Redesigning a strand-and-loop interface on a DUF2703 domain-containing protein

The surface of the target that the binder covers is made mostly of loops, with the edge of one helix beside them. The target is a DUF2703 domain-containing protein, and the sequence used here may be only one domain of it. All the structures and outcomes below were computed; no assay was run, and whether any of these designs really binds is unknown.

Target sequence: MQISFLYFEGCPNSDSALKLLKEVLSEKNIKDDIDIIKIESQEDAYRYKFLGSPSIHINGKDIEKERRDDEPLYGCRVYKTIDGYSGIPSREMILYAINEALIQ

The covered surface takes in Pro12, Asn13 and Ser16 at the helix edge, a stretch from Arg67 to Leu73, the run Cys76, Arg77 and Val78, and a loop from Thr81 to Ile88 with Tyr85 in its middle. It is a mixed surface: Val78, Leu73 and Cys76 offer apolar patches, Tyr85 a broad aromatic ring, and Asp69, Asp70 and Asp83 negative charge.

The binder is a minibinder of 84 residues, and its starting sequence served as the first baseline.

Starting binder sequence: MSELIRAMKDYMEKNGISPDDSVFFIIDEDGVYALRMSDPKKKAKKLPDEEAEYLKKKYNEEKDKVPLQIIEFKNGTVAFALLN

In the starting model, four binder strands and the loops between them faced the target. Phe24, Leu35, Ile71 and Phe73 lay against the target's Val78. Ile26, Tyr33 and Thr77 gathered around its Tyr85, and Asp28 hydrogen-bonded to that same tyrosine. In the binder's loop, the backbones of Met37 and Ala44 bonded to the target's Asn13 and Tyr85.

The first candidate carried Ala44→Asp + Ile71→Met. It came out level with the baseline in the prediction, which therefore stayed as it was. Binder residue 44 sits in the loop, where alanine's backbone had bonded to the backbone of target Tyr85; the aspartate bonded to that backbone through its side chain instead, and still touched the ring. On the third strand, Met71 kept the contact with Val78 and added Arg67 and Arg77. One plausible reading is that one hydrogen bond simply replaced another, while the extra reach of methionine added little.

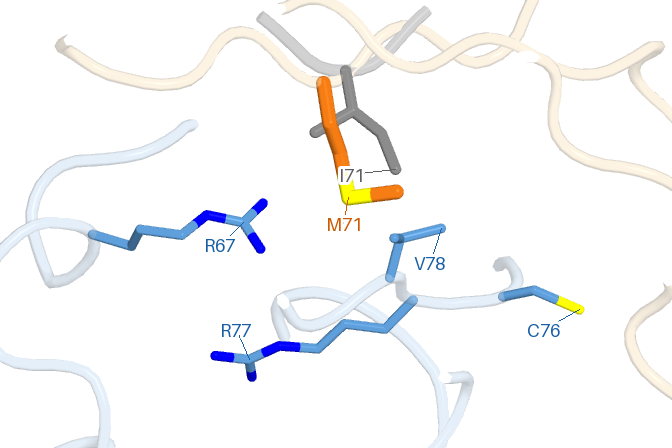
Ile71→Met on the binder, with the old side chain in gray, the new one in orange, and target residues Arg67, Cys76, Arg77 and Val78 in blue. Here and below, any dashes link polar atoms that lie close in one sampled model; the text counts only contacts that most of the models share.

Next came Tyr33→His + Lys42→Ile, and again no real difference from the baseline was predicted. Binder residue 33, on the second strand, rested against target Tyr85 both before and after, so a smaller aromatic ring seemed to serve there. In the loop, Lys42 had bonded to Asn13 through its side chain and to Ser86 through its backbone. Ile42 held no steady contact at all, which suggests that those bonds were worth little in the model.

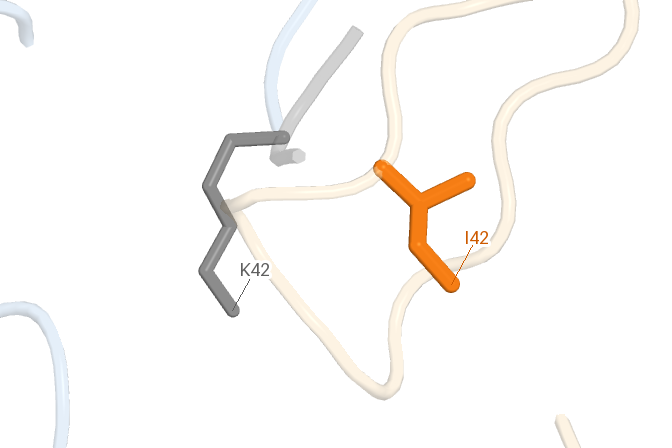
Lys42→Ile, with the old binder laid onto the new pose; no target residue is close enough to be drawn.

The third candidate, Ile26→Tyr + Lys74→Arg, came out far behind in the prediction and was not carried forward. Ile26, on the binder's first strand, had sat against target Tyr85, and the loop residue Lys74 had bonded through its side chain to the backbone of Glu66. With both substitutions in place the model settled on no trustworthy arrangement, so there were no new contacts to read. Arginine keeps lysine's positive charge, whereas tyrosine is much bulkier than isoleucine, so residue 26 is the likelier source of trouble, though this pair cannot prove it.

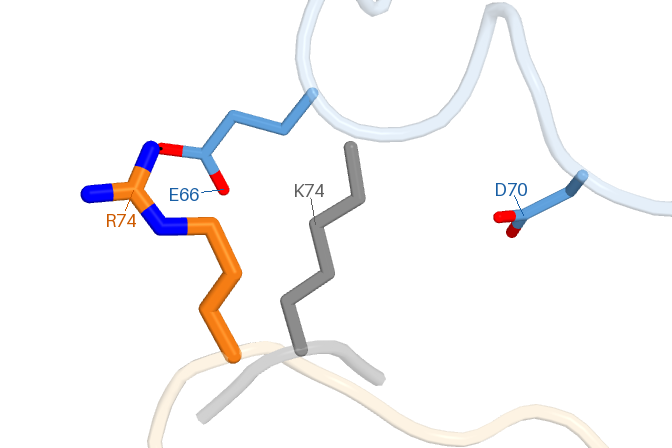
Lys74→Arg on the binder, near target residues Glu66 and Asp70.

Met37→Arg was tried alone, and it came out plainly behind. The baseline's Met37, in the loop after the second strand, gave a backbone hydrogen bond to target Asn13. Arg37 lost that bond and lay against Phe8, Pro12 and Cys76 instead. More neighbors did not mean a better prediction here, perhaps because a charged side chain gains little among largely apolar ones.

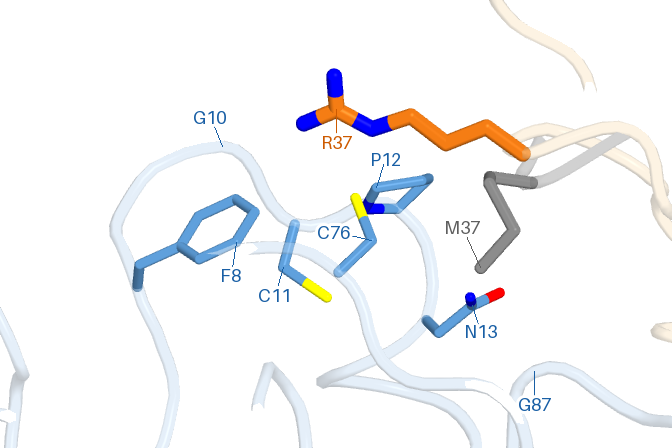
Met37→Arg on the binder, with target residues Phe8, Gly10, Cys11, Pro12, Asn13, Cys76 and Gly87.

The following candidate, Asp28→Val, was also expected to hurt binding, by a plain margin. Asp28 is on the first strand, where it hydrogen-bonded to target Tyr85. Valine still touched the tyrosine but cannot make that bond through its side chain, and the binder's Tyr33 drew away from the same ring. The likely lesson is that a polar partner matters at this spot, and apolar contact alone does not make up for it.

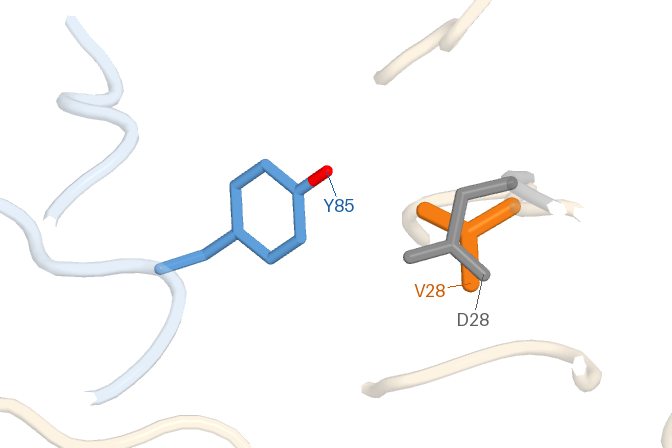
Asp28→Val on the binder, beside target Tyr85.

With Lys42→Tyr + Glu72→Lys the prediction moved neither way, and the baseline stood. As with isoleucine earlier, the new residue 42 held nothing steadily, and the hydrogen bonds of Lys42 were gone. Residue 72, on the third strand, was only loosely near target Asp70 with either side chain. Lysine's charge is opposite to that of the aspartate, but the contact was probably too slack for this to count. Pro40, elsewhere in the binder's loop, came to rest against Ser16, without visible benefit.

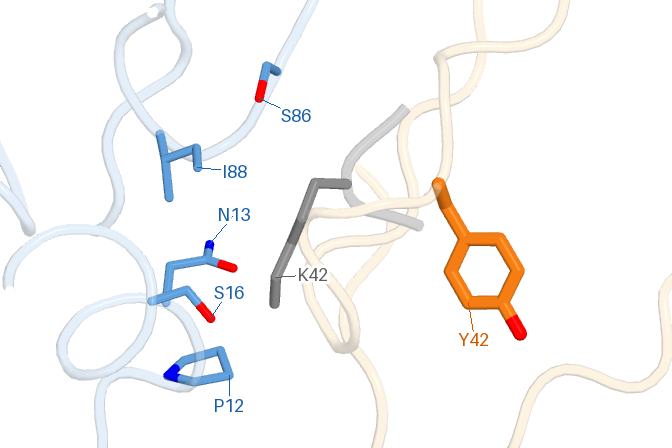
Lys42→Tyr on the binder, near target residues Pro12, Asn13, Ser16, Ser86 and Ile88.

Ile26→Glu + Gln69→Ser followed, and it fell far behind the baseline in the prediction. Ile26 had its contact with target Tyr85; Gln69, on the third strand, touched Leu73 and bonded through its side chain to the backbone of Cys76. No reliable pose emerged for the variant, so what replaced these contacts is unknown. Putting a charge where an apolar side chain had been is a likely cause, but the shorter, less far-reaching serine may have contributed as well.

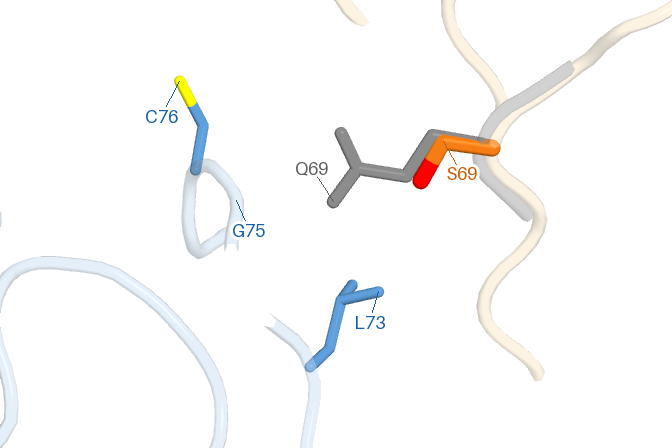
Gln69→Ser, with the variant laid onto the earlier design's pose, near target residues Leu73, Gly75 and Cys76.

Lys43→Phe was a single substitution in the binder's loop. It came out ahead in the prediction and became the new baseline. Lys43 had only brushed target residues Asp83 and Tyr85, in spite of its charge being opposite to the aspartate's. Phe43 lay firmly against Asp83, Gly84 and Ser86, and Pro40 now met Ser16. The bond from Lys74 to the backbone of Glu66 was lost along the way. A broad aromatic face probably covers this loop better than a flexible charged chain does.

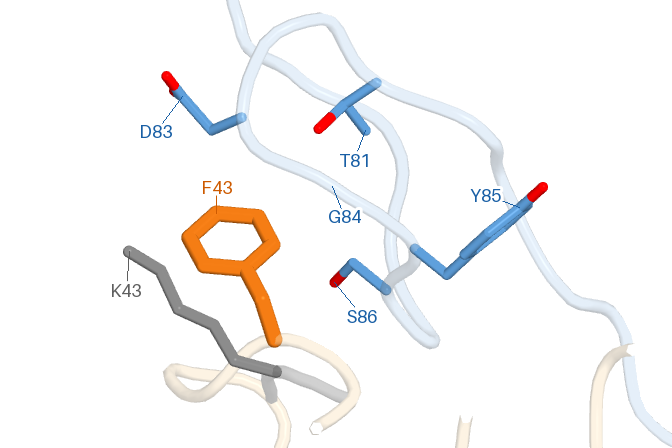
Lys43→Phe on the binder, with target residues Thr81, Asp83, Gly84, Tyr85 and Ser86.

The same position was then changed again, Phe43→Pro, and this candidate came out behind the new baseline. Proline held no steady contact where phenylalanine had covered Asp83, Gly84 and Ser86. Pro40 let go of Ser16, and the backbone bond between the binder's Ala44 and the target's Tyr85 disappeared; a new contact from Phe73 to Val78 did not compensate. Proline is apolar too, so the size of the aromatic side chain seems to be what counted.

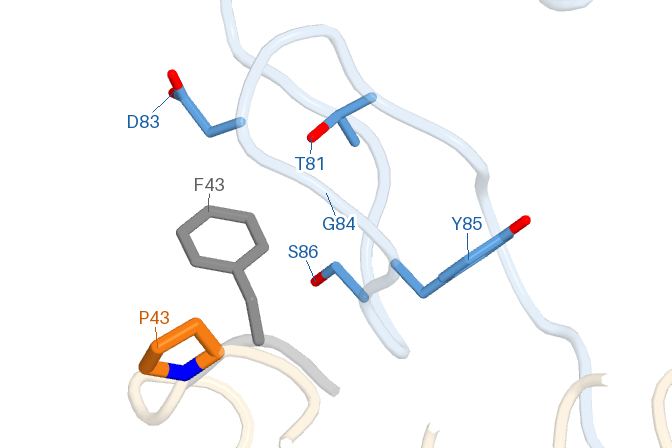
Phe43→Pro on the binder, with target residues Thr81, Asp83, Gly84, Tyr85 and Ser86.

Lys42→Gly left the prediction about where it was, so Phe43 and the rest of the baseline were kept. In this baseline Lys42 was only loosely near target Tyr85, and Gly42 was just as loosely near Tyr85 and Ser86. The backbone bond from the binder's Met37 to Asn13 was lost, yet no clear penalty followed. Removing the whole side chain at 42 cost nothing noticeable, which fits a residue that contributes little.

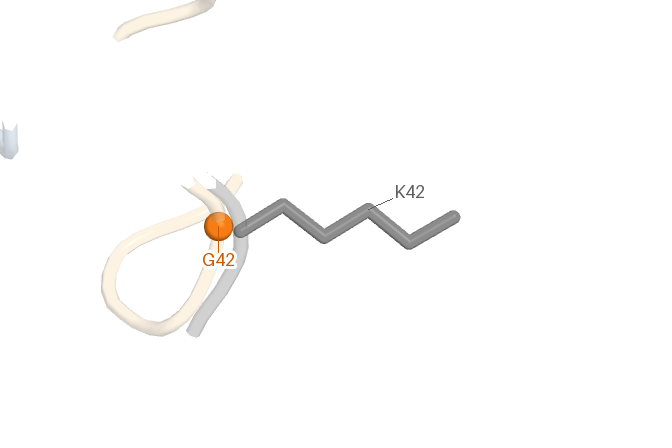
Lys42→Gly on the binder; no target residue is close enough to be drawn.

Phe24→Tyr, on the first strand, came out ahead and was carried forward as the baseline. Phe24 had touched target residues Cys76 and Val78; Tyr24 kept only Cys76. Elsewhere, Asp28 gained contact with Tyr85, Ile71 with Leu73 and Phe73 with Val78, while Gln69 lost both its contact with Gly75 and its bond to the backbone of Cys76. Tyrosine keeps the aromatic ring and adds a polar group, but the contacts, with gains and losses mixed, do not clearly explain the better prediction.

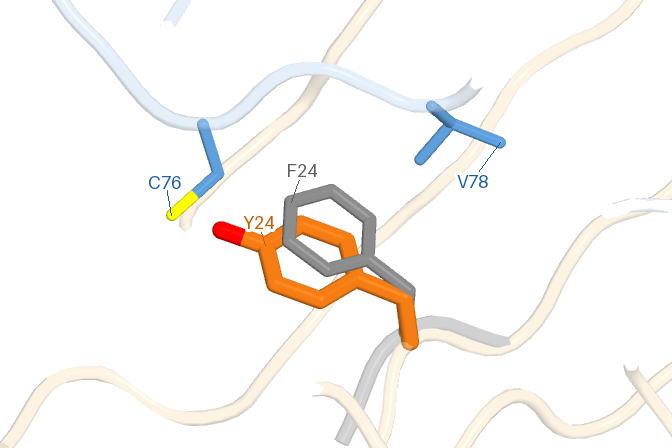
Phe24→Tyr on the binder, with target residues Cys76 and Val78.

The next candidate was Phe73→Ala, and it was expected to hurt badly, ending far behind. In the baseline, Phe73 on the third strand lay against target residues Arg67 and Val78. Alanine reached neither, and the backbone bond from Lys74 to Asp70 went too; a new touch between Met37 and Gly87 was small return. The simplest inference is that alanine is too short to fill this spot.

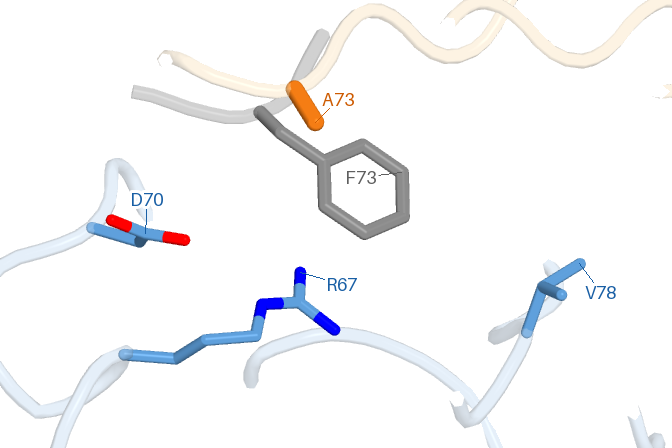
Phe73→Ala on the binder, with target residues Arg67, Asp70 and Val78.

Phe73→Met + Ala81→Ser came out ahead in the prediction, and both substitutions entered the baseline. Met73 met the same two target residues as Phe73 had, Arg67 and Val78. Residue 81, on the fourth strand, had no steady contact with the target as alanine or as serine. The contacts do not show why the pair did better, and since the two were never separated, neither can be given the credit. They do suggest that a long, flexible apolar side chain can do phenylalanine's job at 73.

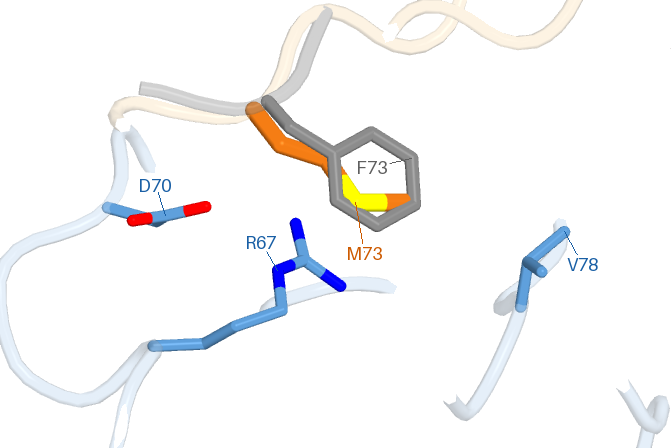
Phe73→Met on the binder, with target residues Arg67, Asp70 and Val78.

Lys42→Met was level with the baseline in the prediction. Both side chains stayed loosely near target Tyr85 and Ser86, and no other contact changed. Trading charge for an apolar chain made no visible difference, in keeping with the other substitutions seen at this position.

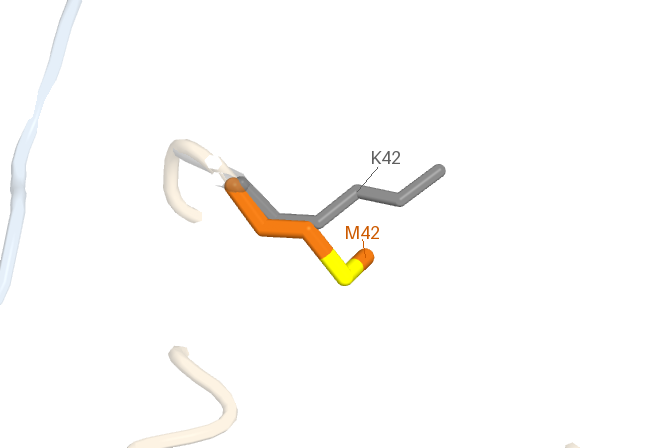
Lys42→Met on the binder; no target residue is close enough to be drawn.

Leu35→Gln + Lys42→Arg came out far behind, and neither was kept. Leu35, on the second strand, had rested against target residues Val78 and Ser86; Gln35 kept Ser86 only. Met73 also lost Val78, and Lys74 exchanged its backbone bond to Asp70 for looser side-by-side contact. Arg42 stayed as marginal as lysine had been. Suspicion falls on residue 35, where a polar side chain replaced an apolar one facing a valine, although the pair was not tested apart.

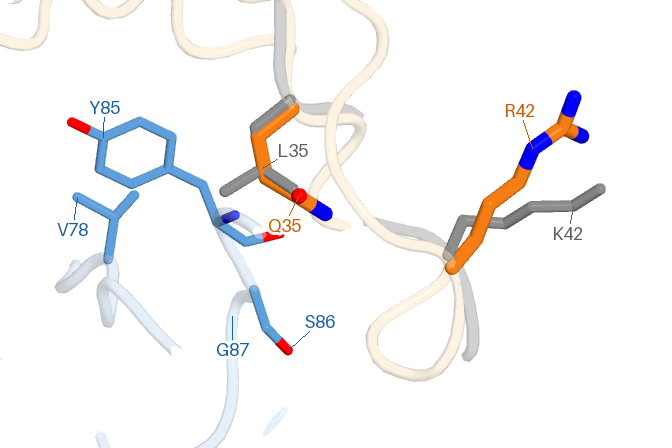
Leu35→Gln and Lys42→Arg on the binder, with target residues Val78, Tyr85, Ser86 and Gly87.

Ile26→Tyr + Phe43→Ser was likewise far behind in the prediction, and the baseline held. Ile26 had been touching both Val78 and Tyr85 on the target, and Phe43 had covered Asp83, Gly84 and Ser86. No dependable pose came out, so the new contacts cannot be described. Serine is small and polar where a large aromatic had served, and tyrosine is bulky where isoleucine had fitted; either or both may be to blame.

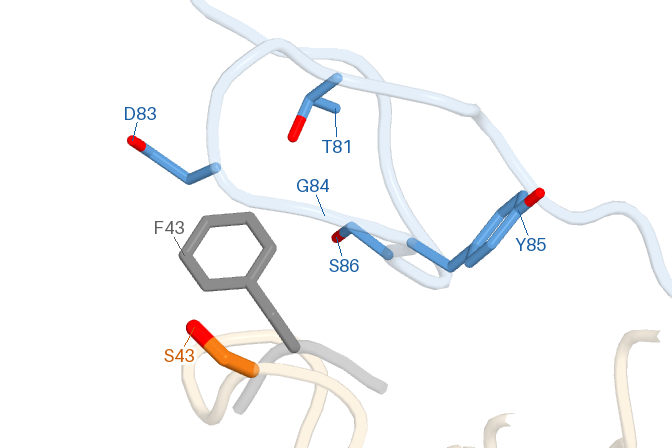
Phe43→Ser on the binder, with target residues Thr81, Asp83, Gly84, Tyr85 and Ser86.

The best design overall was therefore the baseline carrying Lys43→Phe, Phe24→Tyr, Phe73→Met and Ala81→Ser. It came out far ahead of the starting binder in the prediction, and its modelled interface is a confident one.

Final binder sequence: MSELIRAMKDYMEKNGISPDDSVYFIIDEDGVYALRMSDPKKFAKKLPDEEAEYLKKKYNEEKDKVPLQIIEMKNGTVAFSLLN

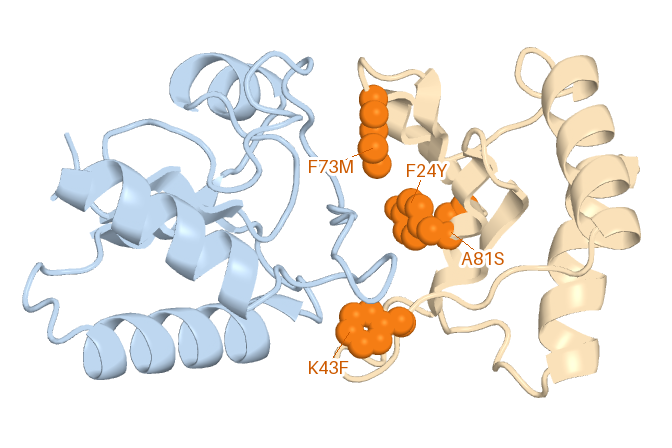
The whole final complex, with the target in pale blue, the binder in pale orange, and the side chains that differ from the start shown as orange spheres.

For this target, the predictions favor a binder with an apolar core set against Val78 and Tyr85. Position 35 seems to want an apolar side chain such as leucine, and position 26 a compact one such as isoleucine; tyrosine and glutamate at 26, and glutamine at 35, appeared only in candidates that fell far behind, always beside a second substitution. Position 73 needs apolar length: phenylalanine and methionine both reached Arg67 and Val78, and alanine did not. Position 43 favors a large aromatic over the loop from Asp83 to Ser86, rather than lysine or proline, and probably rather than serine. Position 24 accepts an aromatic, with tyrosine predicted to be better than phenylalanine for reasons the contacts leave open. Position 28 should keep an aspartate that can hydrogen-bond to Tyr85, and position 37 is better left as methionine than made arginine. Position 42 is a place of freedom, since isoleucine, tyrosine, glycine and methionine there all came with little change. What to avoid, on these predictions, is charge or polarity in the apolar core, small side chains where reach is needed, and counting contacts as though each were worth the same.